A binder for this site has to cover exposed hydrophobic side chains on a set of helices while accommodating the charged and polar groups around them and on the neighboring strands. Burying nonpolar surface is generally favorable, but a polar group that loses its water needs a new partner. The target is an HK97 gp10 family phage protein from Erysipelothrix, and the binder is a 73-residue minibinder. All structures and binding effects described here are predictions, not measurements.

Target sequence: MLKETVFIEAPLEEAWDRFELEFAKLFKCSPKKMLHREMKAKVKTMNGREIELKQRVIIHDRYKHFAFISENPKENVTTHYEFFEDKDGTFISSYDEKSKGEMVYRLPFVKQKVRKQLKGRLQQIKFMIETEKGA

Starting binder: DLESLLSEDISVSEFLKKITKILENGISEEISEVVAKFYQKKKKKITKKQRKEFRKIFSKLFKYYVLSSNFNQ

Predicted complex (target, then binder):
């Protein structure tokens, strides 16, 4: 399992609330009603193809853990975001759990690509949170 | 080119003008990395108006990353 972590220059509750609001916009519901909310989304695979998937929030543990599953009939990927309070801000860790194809993570090239994608994803989330109020 | 946006000491205003035009043609991981690196370098020197521009950009990039990185083969 490949996990990456980013440091957010914001207190835990602020970082969570901003993160939560942006996901609530994607799922088109209030933050309070995200658990089990479903949507269809067009996503890009690792190969750059655009496919349509069903996405559903499966974990919504306030200030700690947010997860959603992306699925089609053949496979699924669960994306996790875990929040950790720090004295000077907030750490967010992210990793994906795959129902299929985890053996490809044994390949060094694939590992490097997945790790880069996780880092890029977390960096964008970091700045999305940090620019919201001008922090 | 995209790398020139980082290798020169361009102003924040000029960067925002150029990157906004580039984003009209689409989003890529390379573009997203350039934006993140520039913002990290300049974030303490940007105005409130410029911060709003970056917020719009990061909102677009967030959707790209959330929707593109969830499913890999």
């Amino acid at each position: 399992m490949l996990k990456e972590t980013v440091f957010i220059e914001a207190p835990l509750e602020e970082a969570w609330d901003r993160f939560e609001l942006e996901f609530a916009k994607l799922f088109k519901c209030s933050p309070k009603k995200m658990l089990h909310r479903e949507m269809k989304a067009k996503v890009k695979t690792m190969n750059g193809r655009e496919i349509e998937l069903k996405q559903r929030v499966i974990i919504h543990d306030r200030y700690k853990h947010f997860a959603f599953i992306s699925e089609n009939p053949k496979e699924n990927v669960t994306t996790h975001y875990e929040f950790f309070e720090d004295k000077d801000g907030t750490f967010i860790s992210s990793y994906d759990e795959k129902s299929k194809g985890e053996m490809v993570y044994r390949l060094p090239f694939v590992k490097q690509k997945v790790r880069k994608q996780l880092k890029g994803r977390l960096q964008q989330i970091k700045f999305m949170i940090e620019t919201e109020k001008g922090a | 080119d995209l790398e020139s946006l980082l290798s020169e000491d361009i102003s924040v205003s000029e960067f925002l003008k150029k990157i906004t035009k580039i984003l009209e043609n689409g989003i890529s991981e390379e573009i997203s990395e350039v934006v993140a690196k520039f913002y990290q370098k300049k974030k303490k020197k940007i105005t409130k108006k410029q911060r709003k521009e970056f917020r719009k950009i990061f909102s677009k990039l967030f959707k790209y990353y959330v929707l593109s990185s969830n499913f890999n083969q």

In the starting model, binder helix 3 lays A36, Y39 and Q40 against target F127. Helix 4 sets F58, F62, Y65 and V66 against the target's helices, and the binder's terminal loop reaches the strands. Each variant is compared with the parent sequence, meaning the best design so far.

The R51→L change in helix 4 is predicted to hurt binding. Arginine only grazes target T131 and A135, whereas leucine packs against T131. Nearby contacts rearrange, with binder F54 and R55 meeting target F127 as A36 and Q40 leave it. The loosening of helix 3 may outweigh the local gain, and the edit is dropped.

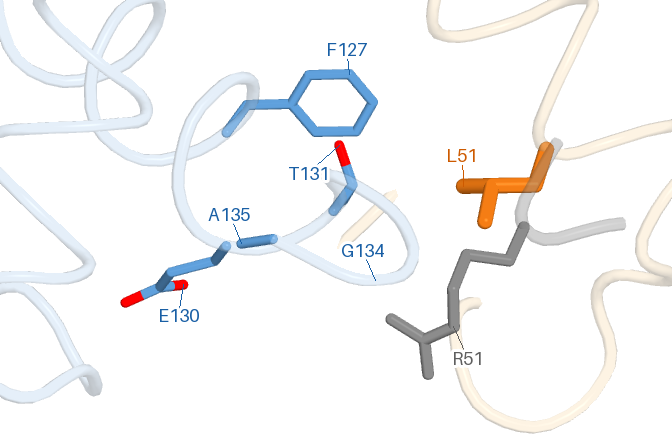
R51→L near target F127, T131 and A135, with the old side chain in gray, the new one in orange and target residues in blue. These views use one predicted model apiece and draw its polar contacts as dashes; some don't hold up in repeat predictions, and the text doesn't count them.

The binder with F58→L is expected to bind much less avidly than the parent sequence. From helix 4, the phenylalanine ring lies against target Q124, F127, M128 and T131. Leucine retains F127 and M128 and makes a backbone hydrogen bond to Q124, but no longer reaches T131. The salt bridge from binder E33 to target K116 also disappears. Hydrophobicity alone seems insufficient where a broad ring fits, so F58 stays.

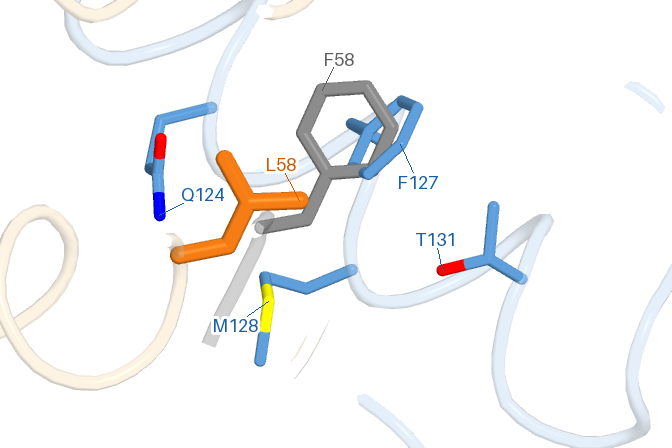
F58→L among target Q124, F127, M128 and T131.

Prediction places F71→N level with the parent sequence. In the terminal loop, phenylalanine covers target I51, L53, S70, E75 and V77, while asparagine merely brushes V43. That so much packing can go at no clear cost suggests that this ring adds little net binding energy. Like every tie, this leaves the parent unchanged.

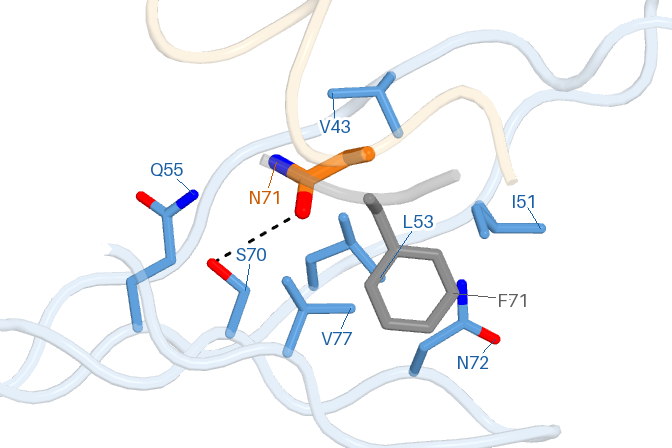
F71→N beside target V43, I51, L53, S70 and V77.

With F58→N/L67→F/F71→N in place, modelled binding is far weaker than for the parent sequence. The binder shifts, and F67, at the end of helix 4, spreads over target L26, M39, A41, V43 and Q55. Binder N71 meets target T45 and I51. Binder N58 keeps target F127 and hydrogen-bonds to T131, but gives up Q124 and M128. The earlier single edits make position 58 the likeliest cause, although this variant does not isolate it. None of the edits is kept.

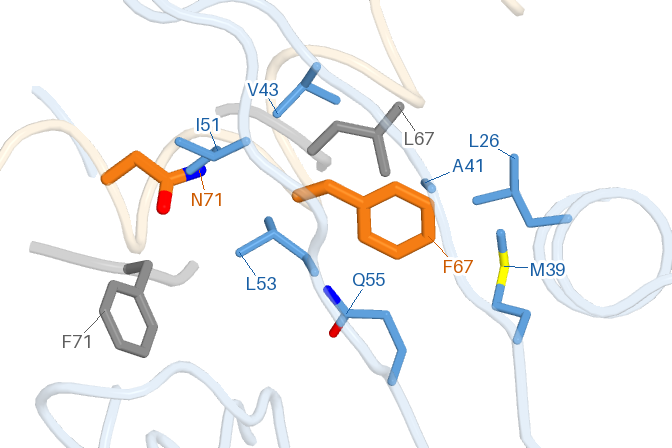
F71→N and L67→F with target L26, M39, A41, V43, I51 and Q55.

Should the binder carry S32→L/F58→L/N70→W, its predicted affinity will fall sharply. In the parent, S32 makes a backbone hydrogen bond to target Q124, and N70 hydrogen-bonds to target T79 and R121. The variant cannot be placed reliably on the target, so its contacts offer no explanation. F58→L is costly alone and probably contributes. The set is discarded.

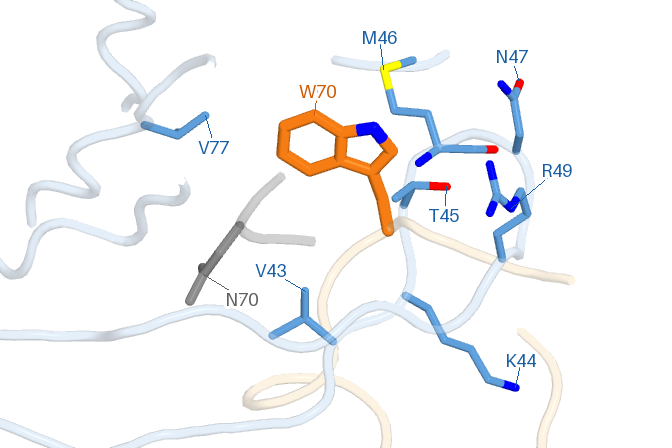
N70→W, with the variant laid onto the earlier design's pose, near target V43, K44, T45, M46 and V77.

The Q40→S change is computed to be neutral for binding. Glutamine in helix 3 rests on target F127, whereas the shorter serine only skims Q123 and F127. This part of the packing around F127 appears dispensable, but with no gain, Q40 remains.

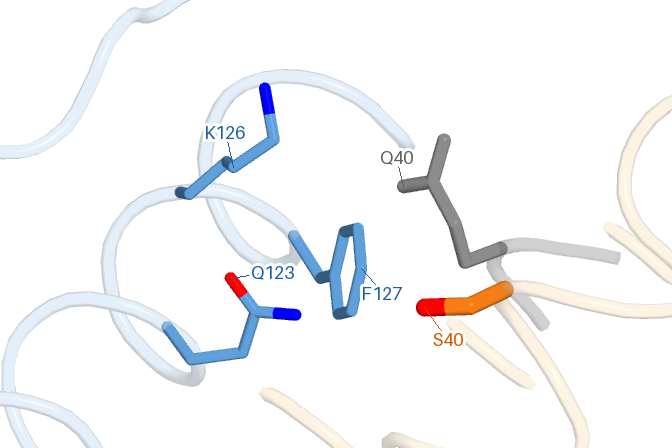
Q40→S next to target Q123, K126 and F127.

The binder with Y65→F/S68→Y/N72→F is expected to bind about as avidly as the parent sequence. Lacking the hydroxyl, F65 keeps target R121 and Q124 but loses G120. Y68 reaches target K44 and Q117, where serine has no steady partner. F72 exchanges a hydrogen bond to target K98 for packing on the strands, taking over L53, S70 and E75 from binder F71. One ring largely replaces another, which may explain the tie, and the parent stands.

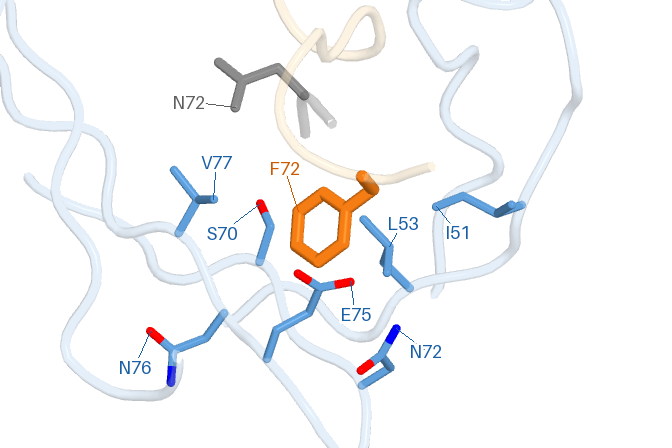
Binder N72→F against target I51, L53, S70, E75, N76 and V77.

The calculation puts S68→A on a par with the parent sequence. Neither side chain makes lasting contact with the target from this loop position, so the hydroxyl presumably contributes little. Serine is retained.

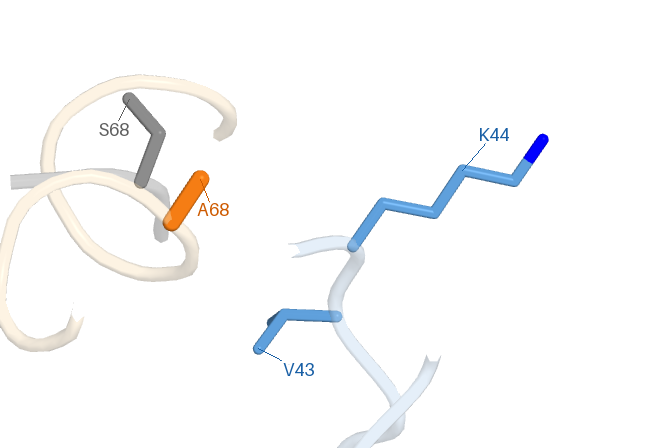
S68→A near target V43 and K44.

With E29→L/L67→V/N72→F in place, predicted binding is much weaker than for the parent sequence. L29 in helix 3 settles against target Q117, and F72 trades the bond to target K98 for T45, I51 and L53. The shorter V67 loses leucine's packing on target V43. The pose shifts, separating binder R55, Y65 and V66 from target T131, G120 and F23, respectively. That disruption along helix 4 may be the cost, though no single edit can be blamed. All are dropped.

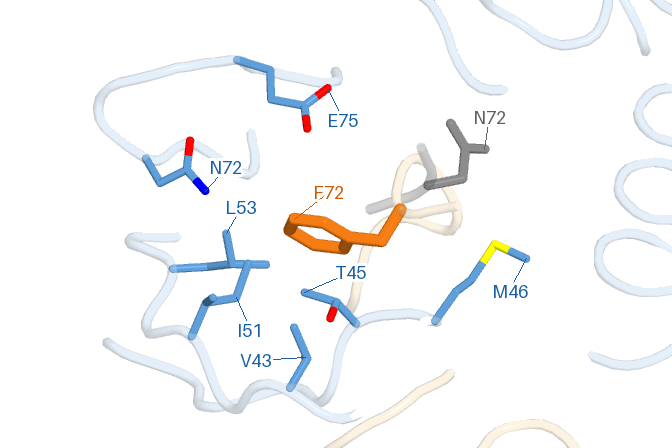
Binder N72→F near target V43, T45, I51 and L53.

Should the binder carry E29→L/L67→N/F71→L, its affinity is predicted to fall. L29 again meets target Q117, and N67 contacts target V43 and L53 and hydrogen-bonds to Q55. L71 leaves the ring's patch for target V43 and a backbone bond to M46. Meanwhile binder R55, F62 and K63 lose their packing on target T131, M128 and L26, respectively. Gains near the loop apparently fail to repay losses along helix 4, and the parent is kept.

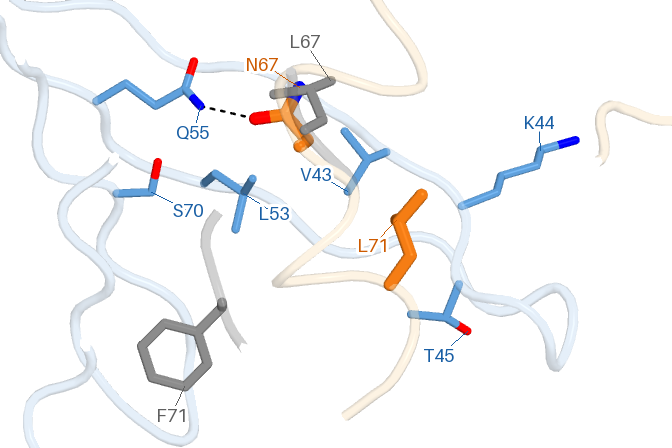
F71→L and L67→N, with the old binder laid onto the new pose, near target V43, L53 and Q55.

The L67→R change is predicted to help binding. Leucine touches only target V43, whereas arginine lies against A41, hydrogen-bonds to Q55 and pairs its backbone with that of K44. Its neighbors gain backbone hydrogen bonds too, binder V66 to target Q55 and binder S69 to target K44. Arginine offers a long aliphatic stem with a polar tip, which plausibly suits this mixed surface. A bond to Q55 is no guarantee, since the preceding variant also makes one. L67→R enters the parent sequence.

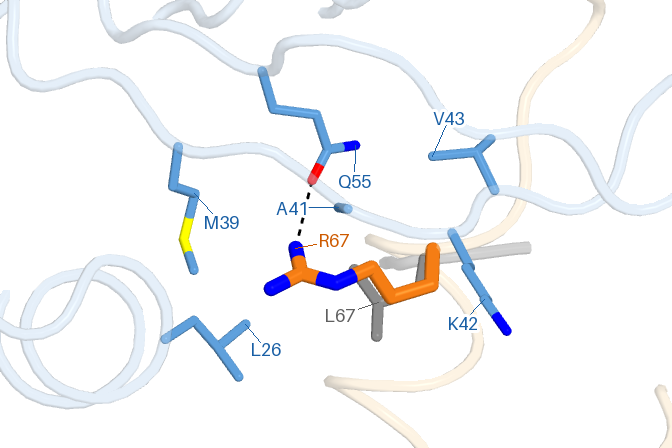
L67→R among target L26, A41, V43 and Q55.

The binder with F71→H should, by prediction, bind as avidly as the new parent sequence. Histidine keeps much of the ring's packing, including target I51, L53 and V77. It loses the parent's backbone bond to target M46 but hydrogen-bonds to the backbone of S70 and E75. The position again seems tolerant, and F71 is left in place.

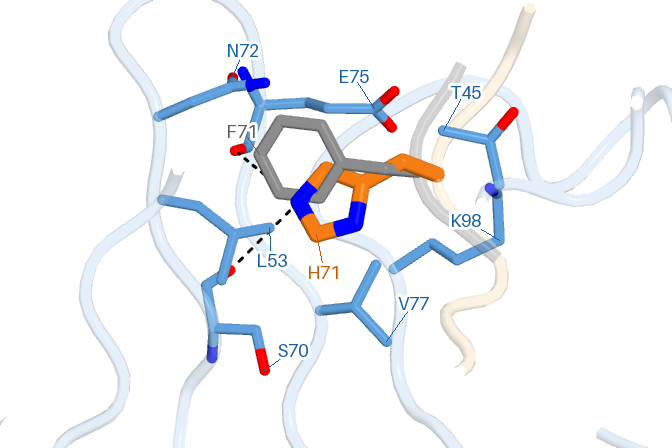
F71→H beside target L53, S70, E75 and V77.

Modelling ranks S59→K/Y64→W/V66→A above the parent sequence. All three edits lie in helix 4. S59 scarcely reaches target E22 and M128, but lysine packs against both and forms salt bridges with E22 and E132, despite the nearby positive charge of target K25. W64 has no steady contact, where tyrosine grazes target K44. A66 keeps the backbone bond to target Q55 while giving up valine's packing on F23, L26 and F68. Charge pairing is the most plausible source of the gain, but no variant tests it alone. The three edits are carried forward together.

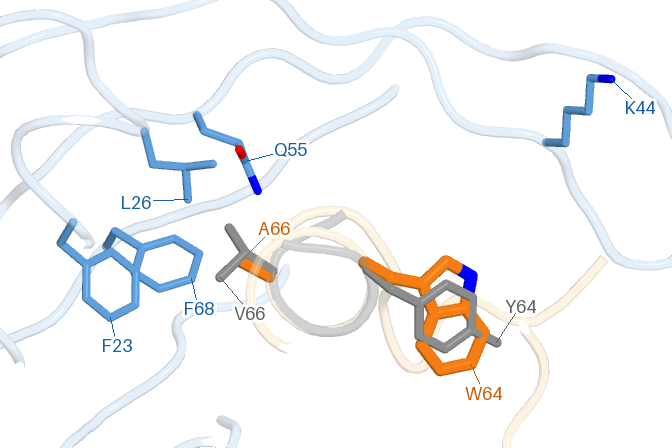
V66→A and Y64→W with target F23, L26, K44, Q55 and F68.

With K63→T in place, computed binding is about the same as for the parent sequence. Either side chain rests on target L26 from helix 4, suggesting that this contact does not need lysine's charge. Binder R67 loses target L26 and binder E29 loses target Q117, without evident cost. K63 stays.

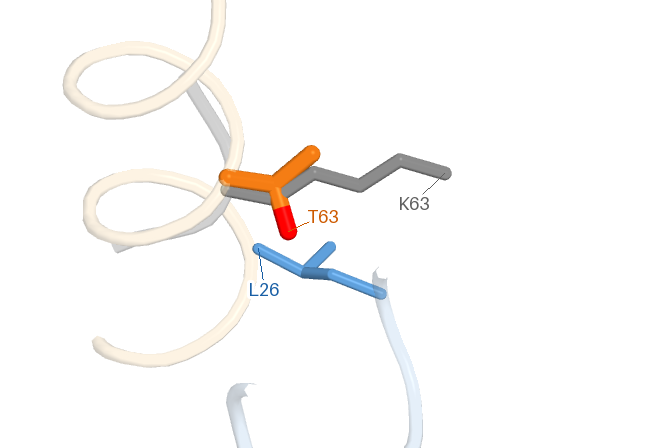
K63→T next to target L26.

Should the binder carry E29→Q, its affinity is expected to hold steady. Glutamine preserves the packing on target Q117 and adds a hydrogen bond to the backbone of K116. Such a bond may simply replace one to water, and the edit is not adopted.

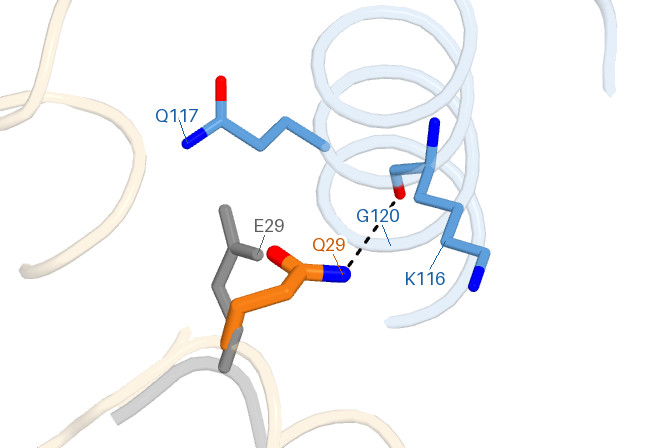
E29→Q near target K116, Q117 and G120.

The F71→L change is neutral for predicted binding. Leucine touches target I51 in place of the ring's broad contact around L53, S70 and V77, and the salt bridge from binder K43 to target E9 is lost. As with asparagine and histidine, a changed footprint here seems to matter little. The parent keeps F71.

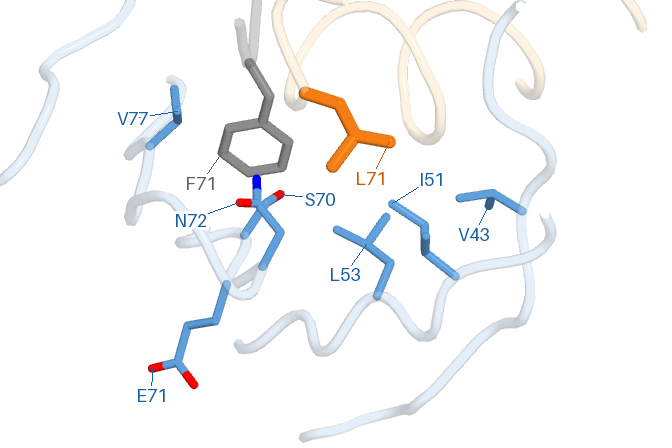
F71→L beside target I51, L53, S70 and V77.

The binder with N70→S/N72→Y/Q73→R is predicted to bind about as avidly as the parent sequence. S70 forfeits hydrogen bonds to target D96 and K98. Y72 finds no steady partner where asparagine brushes target E75, and R73 only grazes target Q117 where glutamine is free. The end of the loop appears to contribute little, and these edits are left out.

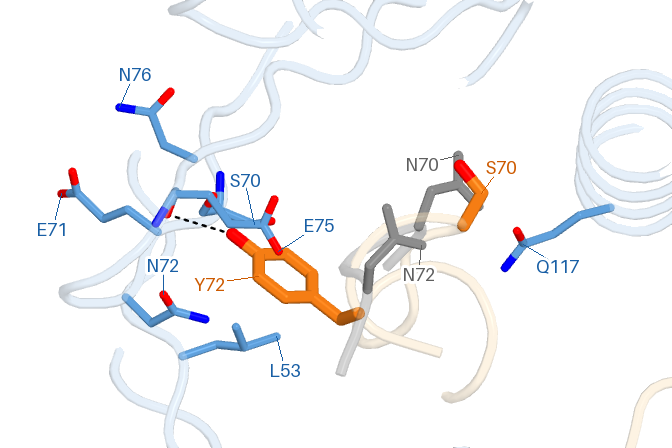
Binder N72→Y and N70→S, with the old binder laid onto the new pose, near target L53, S70, E75 and Q117.

Prediction places F62→Y level with the parent sequence. In helix 4, tyrosine keeps the ring's contacts with target E22, F23 and M128, loses L26 and I125, and hydrogen-bonds to the backbone of E22. The new bond may offset the lost packing, and F62 is retained.

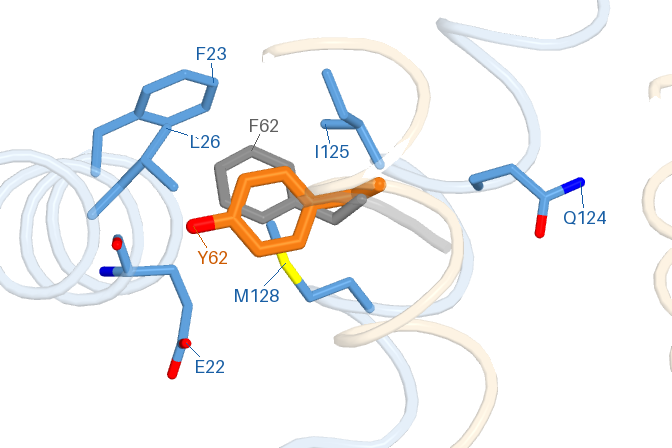
F62→Y among target E22, F23, L26, I125 and M128.

The best design overall carries S59→K/Y64→W/V66→A/L67→R and is predicted to bind far better than the starting binder.

Final binder: DLESLLSEDISVSEFLKKITKILENGISEEISEVVAKFYQKKKKKITKKQRKEFRKIFKKLFKWYARSSNFNQ

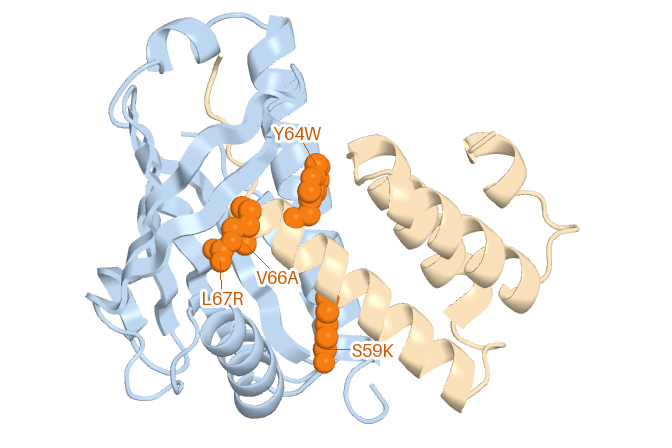
The whole final complex, with the target in pale blue, the binder in pale orange and the side chains that differ from the start as orange spheres.

For this target, the predictions favor an interface carried by binder helix 4, with helix 3 supporting it at target F127. They favor phenylalanine at binder position 58, spanning target Q124, F127, M128 and T131, and accept either phenylalanine or tyrosine at 62. Around that core they favor long, basic side chains: arginine at 67, near target A41 and Q55, and probably lysine at 59, between target E22 and E132, although its benefit is seen only alongside W64 and A66. Binder positions 40 and 63 and much of the terminal loop tolerate the substitutions that probe them, without predicted gain. The changes to avoid are a smaller side chain at 58, leucine at 51, and combinations that add contacts on the strands while loosening helix 4 from the target's helices.